A binder for this site on a bacterial reactive intermediate/imine deaminase had to fit a largely helical surface where acidic and basic side chains lay close together, beside small residues and a few nonpolar ones. The problem was to cover that surface without stranding its charges away from water or a partner. Nothing was tested at the bench, and all structures and binding effects here were a model's predictions.

Target sequence: MTTIEHLNSGKILPSTLPFSEAVKVGDTIYLSGQIGNIPGLLTLREGGIAAETGQMMENIRTSLEAHGCTMADLVKCTVFLRDMAEWASFNEVYQTYFEKGRYPARSALGSSGLAFDARVEMECIAVSPPR

Starting minibinder, 79 residues: NAEKEAKAAYRVVIDILKRRGLSEEEAQEAFSKQLSKRAKAGKISPKAQPLRLMFEAERRGISASELGRELLKDWEAEQ

In silico complex, binder last:
């Protein structure tokens, strides 16, 4: 029987929003898109794309850890950028969260806009390690 | 602010490593190695090093200066 769990740590955003932080289906975890907000606030980390990316990556890390996973368990990332000109600067921070040669599969694309005028948003899929 | 403090702490670490005989590049590589171990991260480019120091310090609940000192101790232990 495939289990479905709606997961909400409350550590990044309120659990009252009309979406789960993550949904776990068997061993696969689907995370909602995350942005570079200060945990518990709707305020983005100041400092441009580098600061927002770092905060976003830390928010994802916190969400994964709250649900028994690590950044190493990520298998797919989908990146939404407000401005594709910031792609290289985004990558400079993003790549520091993974081991070289073990990056998740990825798409990165431009958008017309993101919630709270964020510069970057990323949604992720993780697979829980064997038990 | 936290970003300014992390940049200052980072500069102190790099300067100490340079006084120990490393070039700027060698100091940055040593810093990256030590921070990557604690962060379970890949290679951290010099441009990203102050920012990653800031976030790792925040996650651990310590100052960037304290984490910088810990990274120096780790490096010294490997010499």
């Amino acid at each position: 029987m495939t289990t479905i769990e709606h997961l909400n740590s409350g550590k990044i955003l309120p659990s009252t929003l009309p979406f789960s932080e993550a949904v776990k289906v068997g061993d696969t975890i689907y995370l909602s898109g995350q942005i570079g907000n200060i945990p518990g606030l709707l305020t983005l980390r100041e400092g441009g794309i580098a600061a927002e990316t770092g905060q976003m990556m830390e928010n994802i890390r916190t969400s994964l850890e709250a649900h028994g996973c690590t950044m190493a368990d990520l298998v797919k990332c989908t990146v939404f950028l407000r401005d594709m000109a910031e792609w290289a600067s985004f990558n400079e921070v993003y790549q520091t969260y993974f081991e070289k040669g073990r990056y998740p599969a990825r798409s990165a694309l431009g958008s017309s806009g993101l919630a709270f005028d964020a510069r970057v948003e990323m949604e992720c899929i993780a697979v829980s390690p064997p038990r | 602010n936290a970003e300014k403090e992390a940049k200052a702490a980072y500069r102190v670490v790099i300067d100490i490593l340079k006084r120990r005989g490393l070039s700027e590049e060698e100091a940055q590589e040593a810093f990256s190695k030590q921070l990557s171990k604690r962060a379970k991260a890949g290679k951290i480019s010099p441009k990203a090093q102050p920012l990653r120091l800031m976030f790792e310090a925040e996650r651990r609940g310590i100052s960037a200066s304290e984490l910088g000192r810990e990274l120096l101790k780790d490096w010294e232990a490997e010499q």

Each candidate was made by a script from the template, meaning the best design up to that point.

The first candidate carried E58L in binder helix 3, where the glutamate had formed a salt bridge with target R45. It was expected to be a much weaker binder than the start. No reliable bound arrangement emerged, plausibly because leucine could not pair with the arginine's charge.

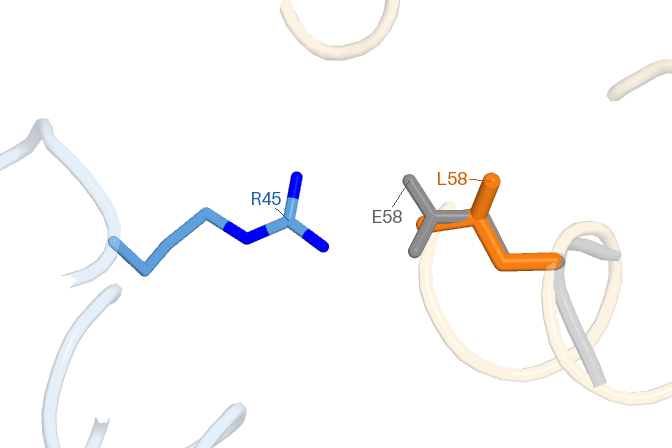
E58L is overlaid on the template's pose beside target R45, with the old side chain gray, the new one orange and the target blue. The close-ups each come from a single predicted structure, whose polar contacts are dashed; the discussion ignores those that don't recur across predictions.

Next came E3N and E56D. Binder E3, in helix 1, had grazed target G47, while E56, in helix 3, had bridged to target R61 near the like-charged target E58. The prediction was a far weaker binder, with no dependable placement. The shorter aspartate might have fallen short of R61, although neither change was tried alone.

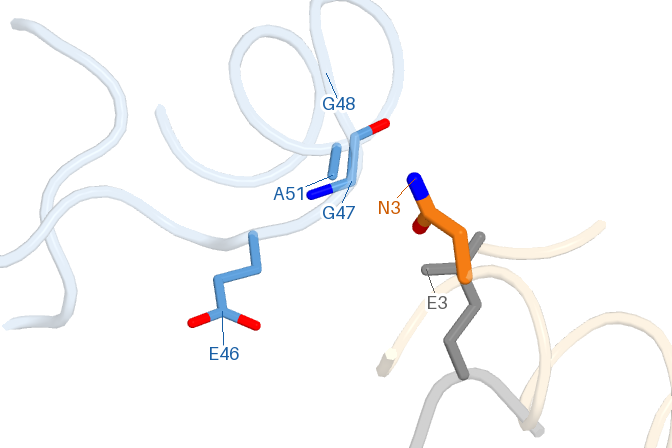
E3N is overlaid on the template's pose near target E46, G47, G48 and A51.

E58L was then paired with R59K. Binder E58 had bridged to target R45. Its helix 3 neighbor R59 had formed salt bridges with target E58 and E65, hydrogen-bonded to target T62 and the backbone of target E58, and lain against target R61 despite their shared charge. This candidate was expected to bind much more weakly, and its position was uncertain. E58L alone had already done as much, so lysine's effect remained unknown.

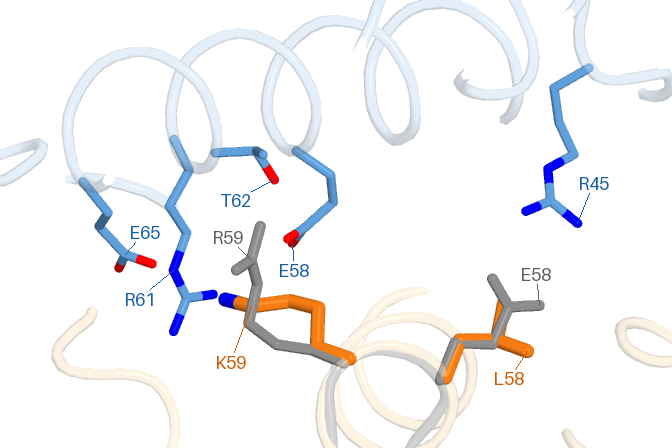
R59K and E58L are overlaid on the template's pose with target R45, E58, R61, T62 and E65.

A41G removed a methyl group from a binder loop residue that had lightly touched target T96 and F98. A stronger binder was expected, and this became the template. Glycine brushed the same residues and target Y97, too little to explain the gain. Its backbone freedom might have helped the adjacent binder G42 hydrogen-bond to the target's backbone.

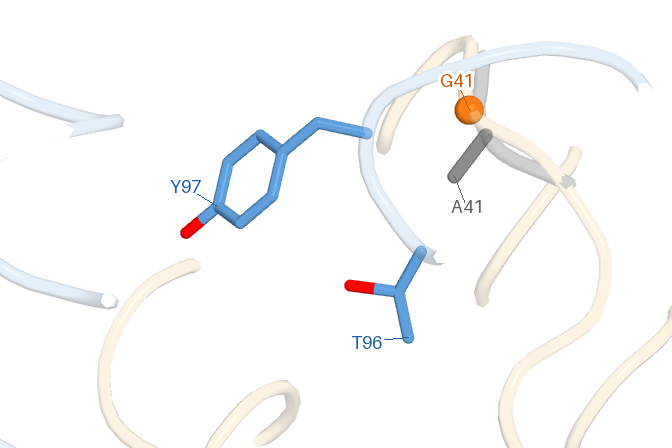
A41G is shown with target T96 and Y97.

Another candidate combined I44M, L51A, E58Q and R59E. The binder's loop residue I44 had rested on target T96, and L51, in helix 3, on target A50, A51 and V93, while binder E58 and R59 had supplied salt bridges. It was expected to be a far weaker binder and could not be placed reliably. Lost nonpolar bulk and disrupted charge pairing could both have contributed.

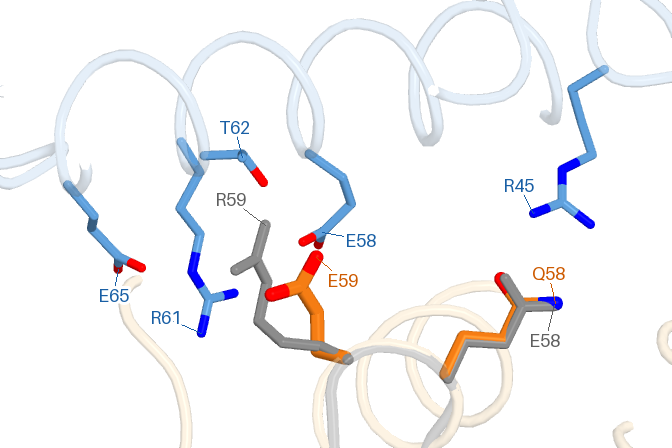
R59E and E58Q are overlaid on the template's pose with target R45, E58, R61, T62 and E65.

A39M, A48I, E56R and R59Q came together. Binder A39, in helix 2, had skimmed target R61, and A48, in helix 3, target E92 and T96. Binder E56 had paired with target R61, and R59 with target E58 and E65. Much weaker binding was predicted, without a trustworthy complex. Setting an arginine against target R61 while neutralizing binder position 59 probably spoiled the charge match, though the larger replacements for alanine might also have interfered.

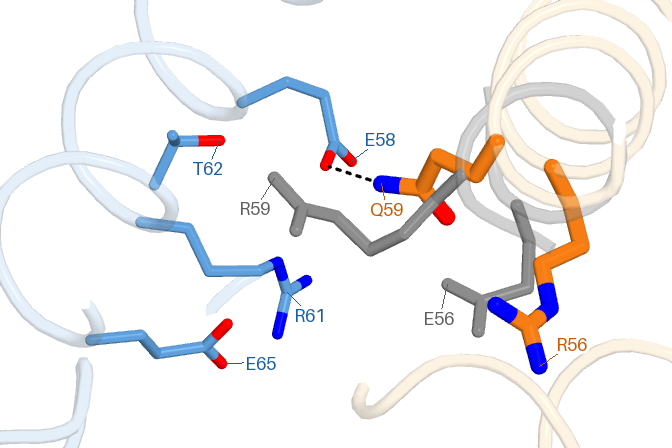
R59Q and E56R are shown with target E58, R61, T62 and E65.

K43Y and S45P altered the binder loop, where K43 had just reached target T96 and S45 had hydrogen-bonded to target E92. The candidate was expected to be a stronger binder, and both changes entered the template. Proline lay against target E92 and Q95, while tyrosine made glancing contact with target Q95 and T96. Added packing and a stiffer loop might have outweighed the lost hydrogen bond, but the gain belonged to the pair.

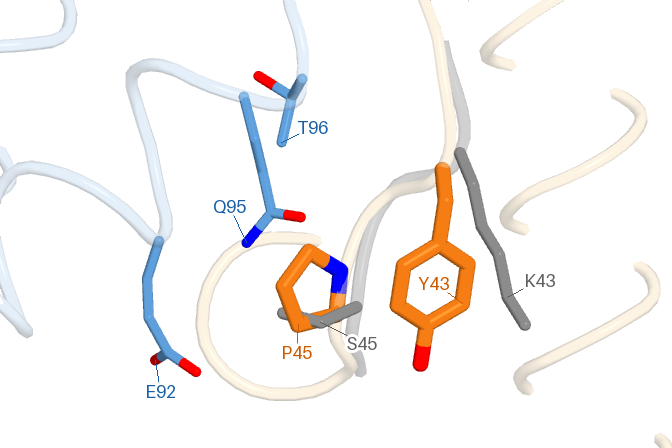
S45P and K43Y are shown with target E92, Q95 and T96.

The following candidate carried Y43Q, M54W, E58I and R59K. Binder Y43 had brushed target Q95 and T96, and M54, in helix 3, had grazed target R45. Binder E58 had bridged to that arginine, and R59 to the target's glutamates. The expectation was a much weaker binder, and no clear pose emerged. Losing the R45 salt bridge was one plausible cause among several.

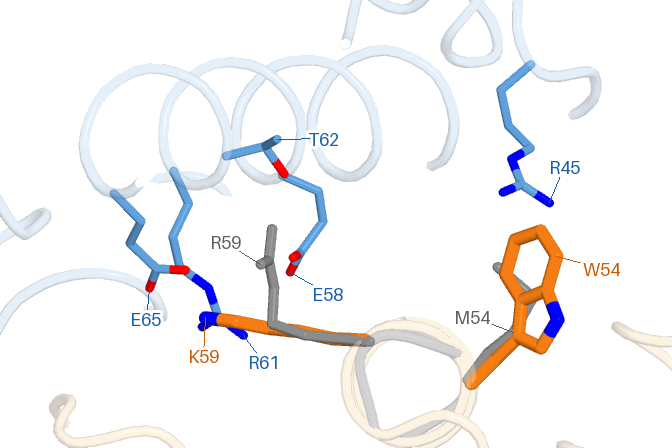
R59K and M54W are overlaid on the template's pose with target R45, E58, R61, T62 and E65.

M54D alone replaced the binder methionine at the edge of target R45. This was expected to be a far weaker binder, with contacts too uncertain to read. An acid near arginine might have seemed suitable, but aspartate was perhaps too short to reach it, or was repelled by binder E58 one helical turn away.

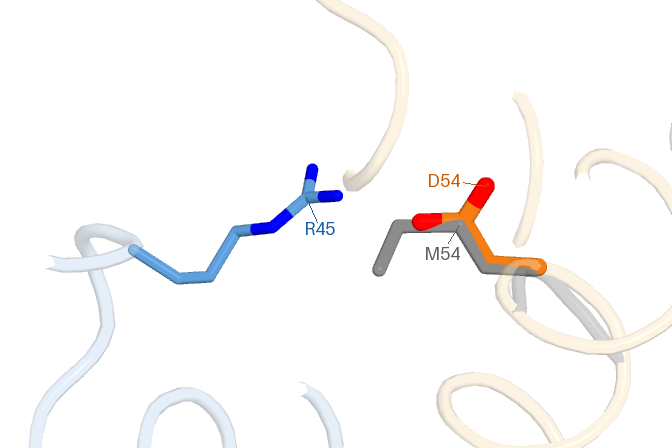
M54D is overlaid on the template's pose beside target R45.

V12E, Q34K, A39S and E66Q were spread over binder helices 1, 2 and 4. Of the old residues, only A39 had kept even a light contact, with target R61. The result was expected to be a stronger binder, and all four changes passed into the template. Serine still only grazed R61 and the others made no lasting contact, so the interface offered no clear explanation.

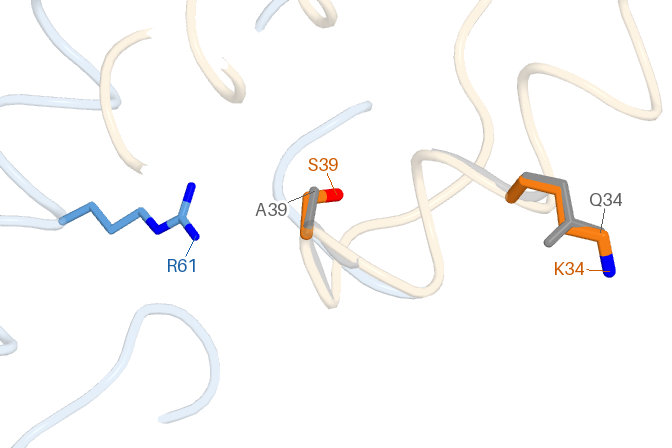
A39S and Q34K are shown with target R61.

R59S shortened the binder arginine that had engaged target E58, R61, T62 and E65. A weaker binder was predicted. Serine only brushed target E58 and R61, and the loss of the salt bridges and hydrogen bonds apparently outweighed any relief from repulsion by R61.

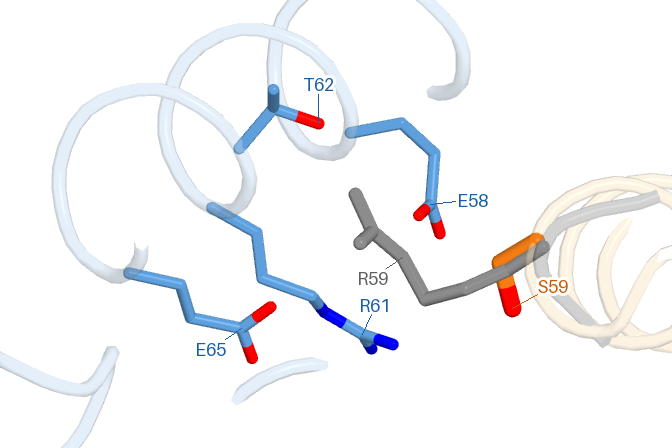
R59S is shown with target E58, R61, T62 and E65.

F55S removed a ring in binder helix 3 that had lain across target R45, G54, Q55 and E58. The candidate was expected to be a much weaker binder. Serine retained packing only with target E58, and binder L51 lost its contact with target A51. The ring probably filled the space over target G54, which had no side chain, and steadied the neighboring packing.

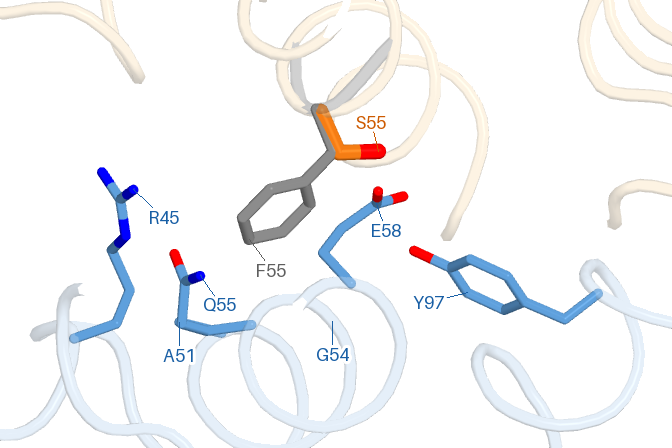
F55S is shown with target R45, A51, G54, Q55, E58 and Y97.

K33R was tried with R52I. Binder K33, in helix 2, had no persistent target contact. Binder R52, in helix 3, had bridged to target E58 near target R61, hydrogen-bonded to target T96 and rested on target T96 and Y97. A far weaker binder was expected. Isoleucine kept the packing but neither polar bond, and R33 remained unengaged. Binder E56 also lost its bridge to target R61, and R59 its hydrogen bond to the target backbone. This suggested that R52 helped align the polar network, although its change was not isolated.

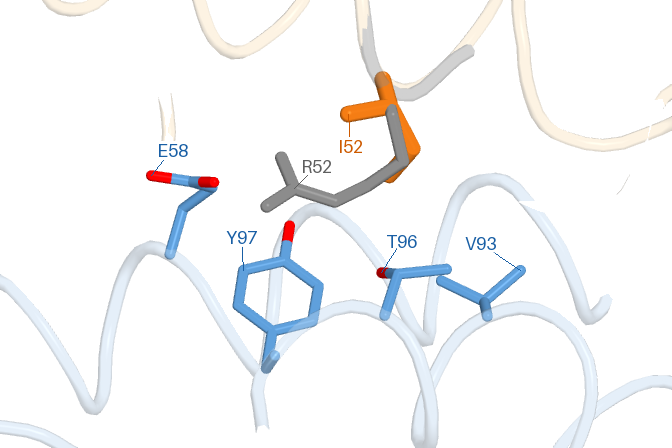
R52I is shown with target E58, V93, T96 and Y97.

Y43Q, M54Q, E56V and E58S followed. Binder Y43 had skimmed target Q95 and T96, M54 by now sat against target R45, and binder E56 and E58 had paired with target R61 and R45, respectively. This combination was expected to bind far more weakly and yielded no convincing complex. Removing both acids probably deprived the two target arginines of their partners.

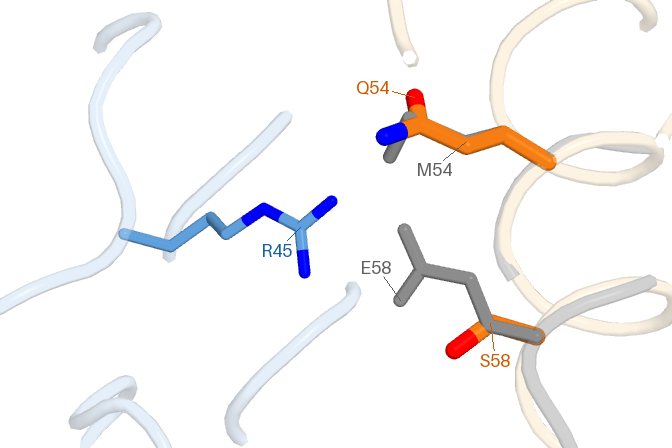
E58S and M54Q are overlaid on the template's pose beside target R45.

A2E, E12A, Y43K and I44L altered binder helix 1 and the loop. A2 had grazed target R45, E12 had no regular partner, Y43 had brushed target Q95 and T96, and I44 had leaned on that threonine. The prediction was a much weaker binder whose placement stayed unresolved. Altered loop packing was a possible cause, but no contacts were available to support it.

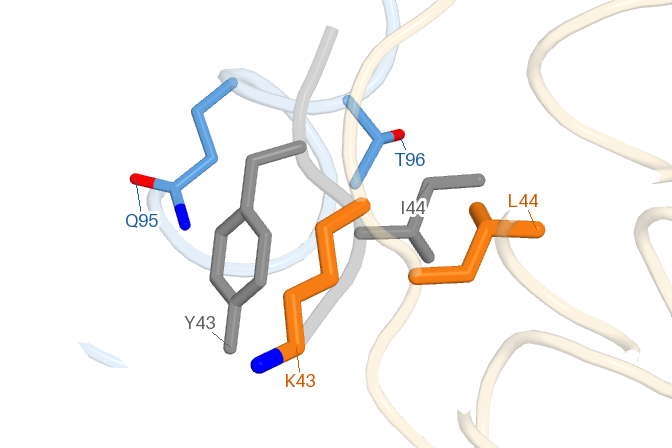
I44L and Y43K are shown with target Q95 and T96.

Y43R exchanged only the binder's loop tyrosine, which had lightly met target Q95 and T96. It was expected to be a weaker binder. Arginine grazed T96 alone, and binder P45 no longer lay against target Q95, hinting that tyrosine had helped position the loop.

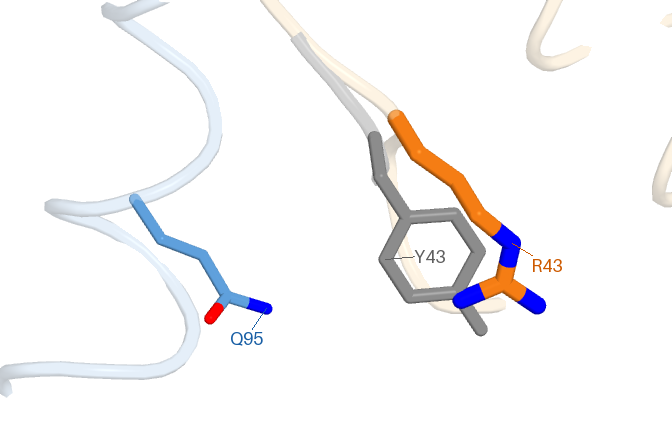
Y43R is shown with target Q95.

R59E reversed the charge of the binder residue that had bridged to target E58 and E65 and contacted target R61 and T62. A much weaker binder was expected. The new glutamate sat close to both target acids, and their repulsion probably explained why the setback was larger than with serine.

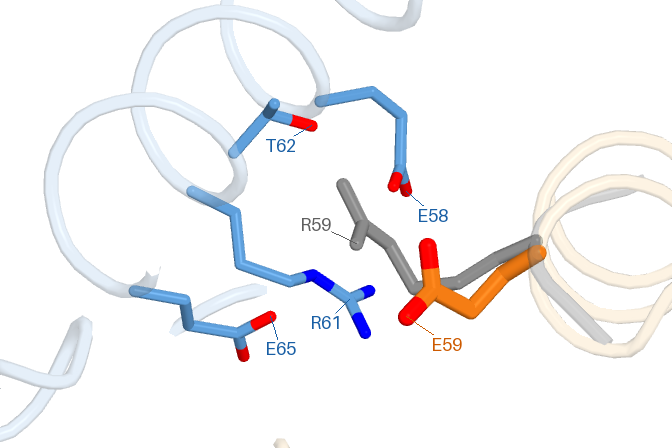
R59E is shown with target E58, R61, T62 and E65.

The best design carried V12E, Q34K, A39S, A41G, K43Y, S45P and E66Q. It was expected to be a far stronger binder than the start, and its interface was modelled with confidence.

Final sequence: NAEKEAKAAYREVIDILKRRGLSEEEAQEAFSKKLSKRSKGGYIPPKAQPLRLMFEAERRGISASQLGRELLKDWEAEQ

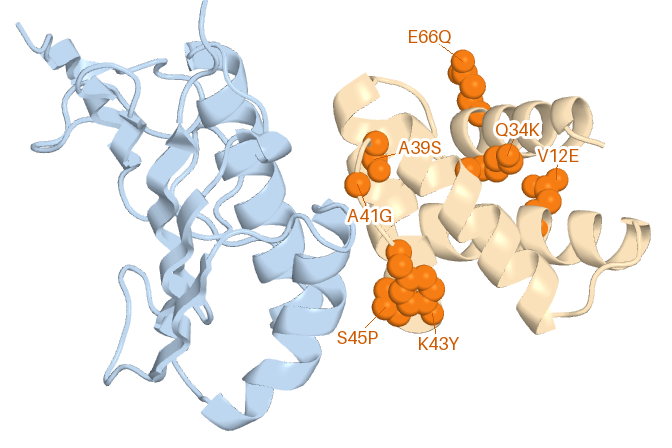
The final complex is shown with the target pale blue, the binder pale orange and the side chains that differ from the start as orange spheres.

The predictions favored a binder whose helix 3 combined nonpolar packing with matched charges. The clearest evidence, from single changes, supported an aromatic F55 over target G54 and Q55, a long, positive R59 reaching target E58 and E65, and a flexible, nonpolar M54 with an acidic binder E58 beside target R45. Combined changes gave less direct support to a nonpolar L51 on target A50, A51 and V93, an arginine at 52 facing target E58 and T96, and a glutamate at 56 facing target R61.

In the binder loop, they favored glycine at 41 and the Y43 and P45 pair, with I44 on target T96 and G42 bonded backbone to backbone with target T96 and F98. They argued against shrinking binder F55 or R59, placing an acid at binder position 54 or 59, stripping the charge from binder E58, or exchanging the loop tyrosine for arginine.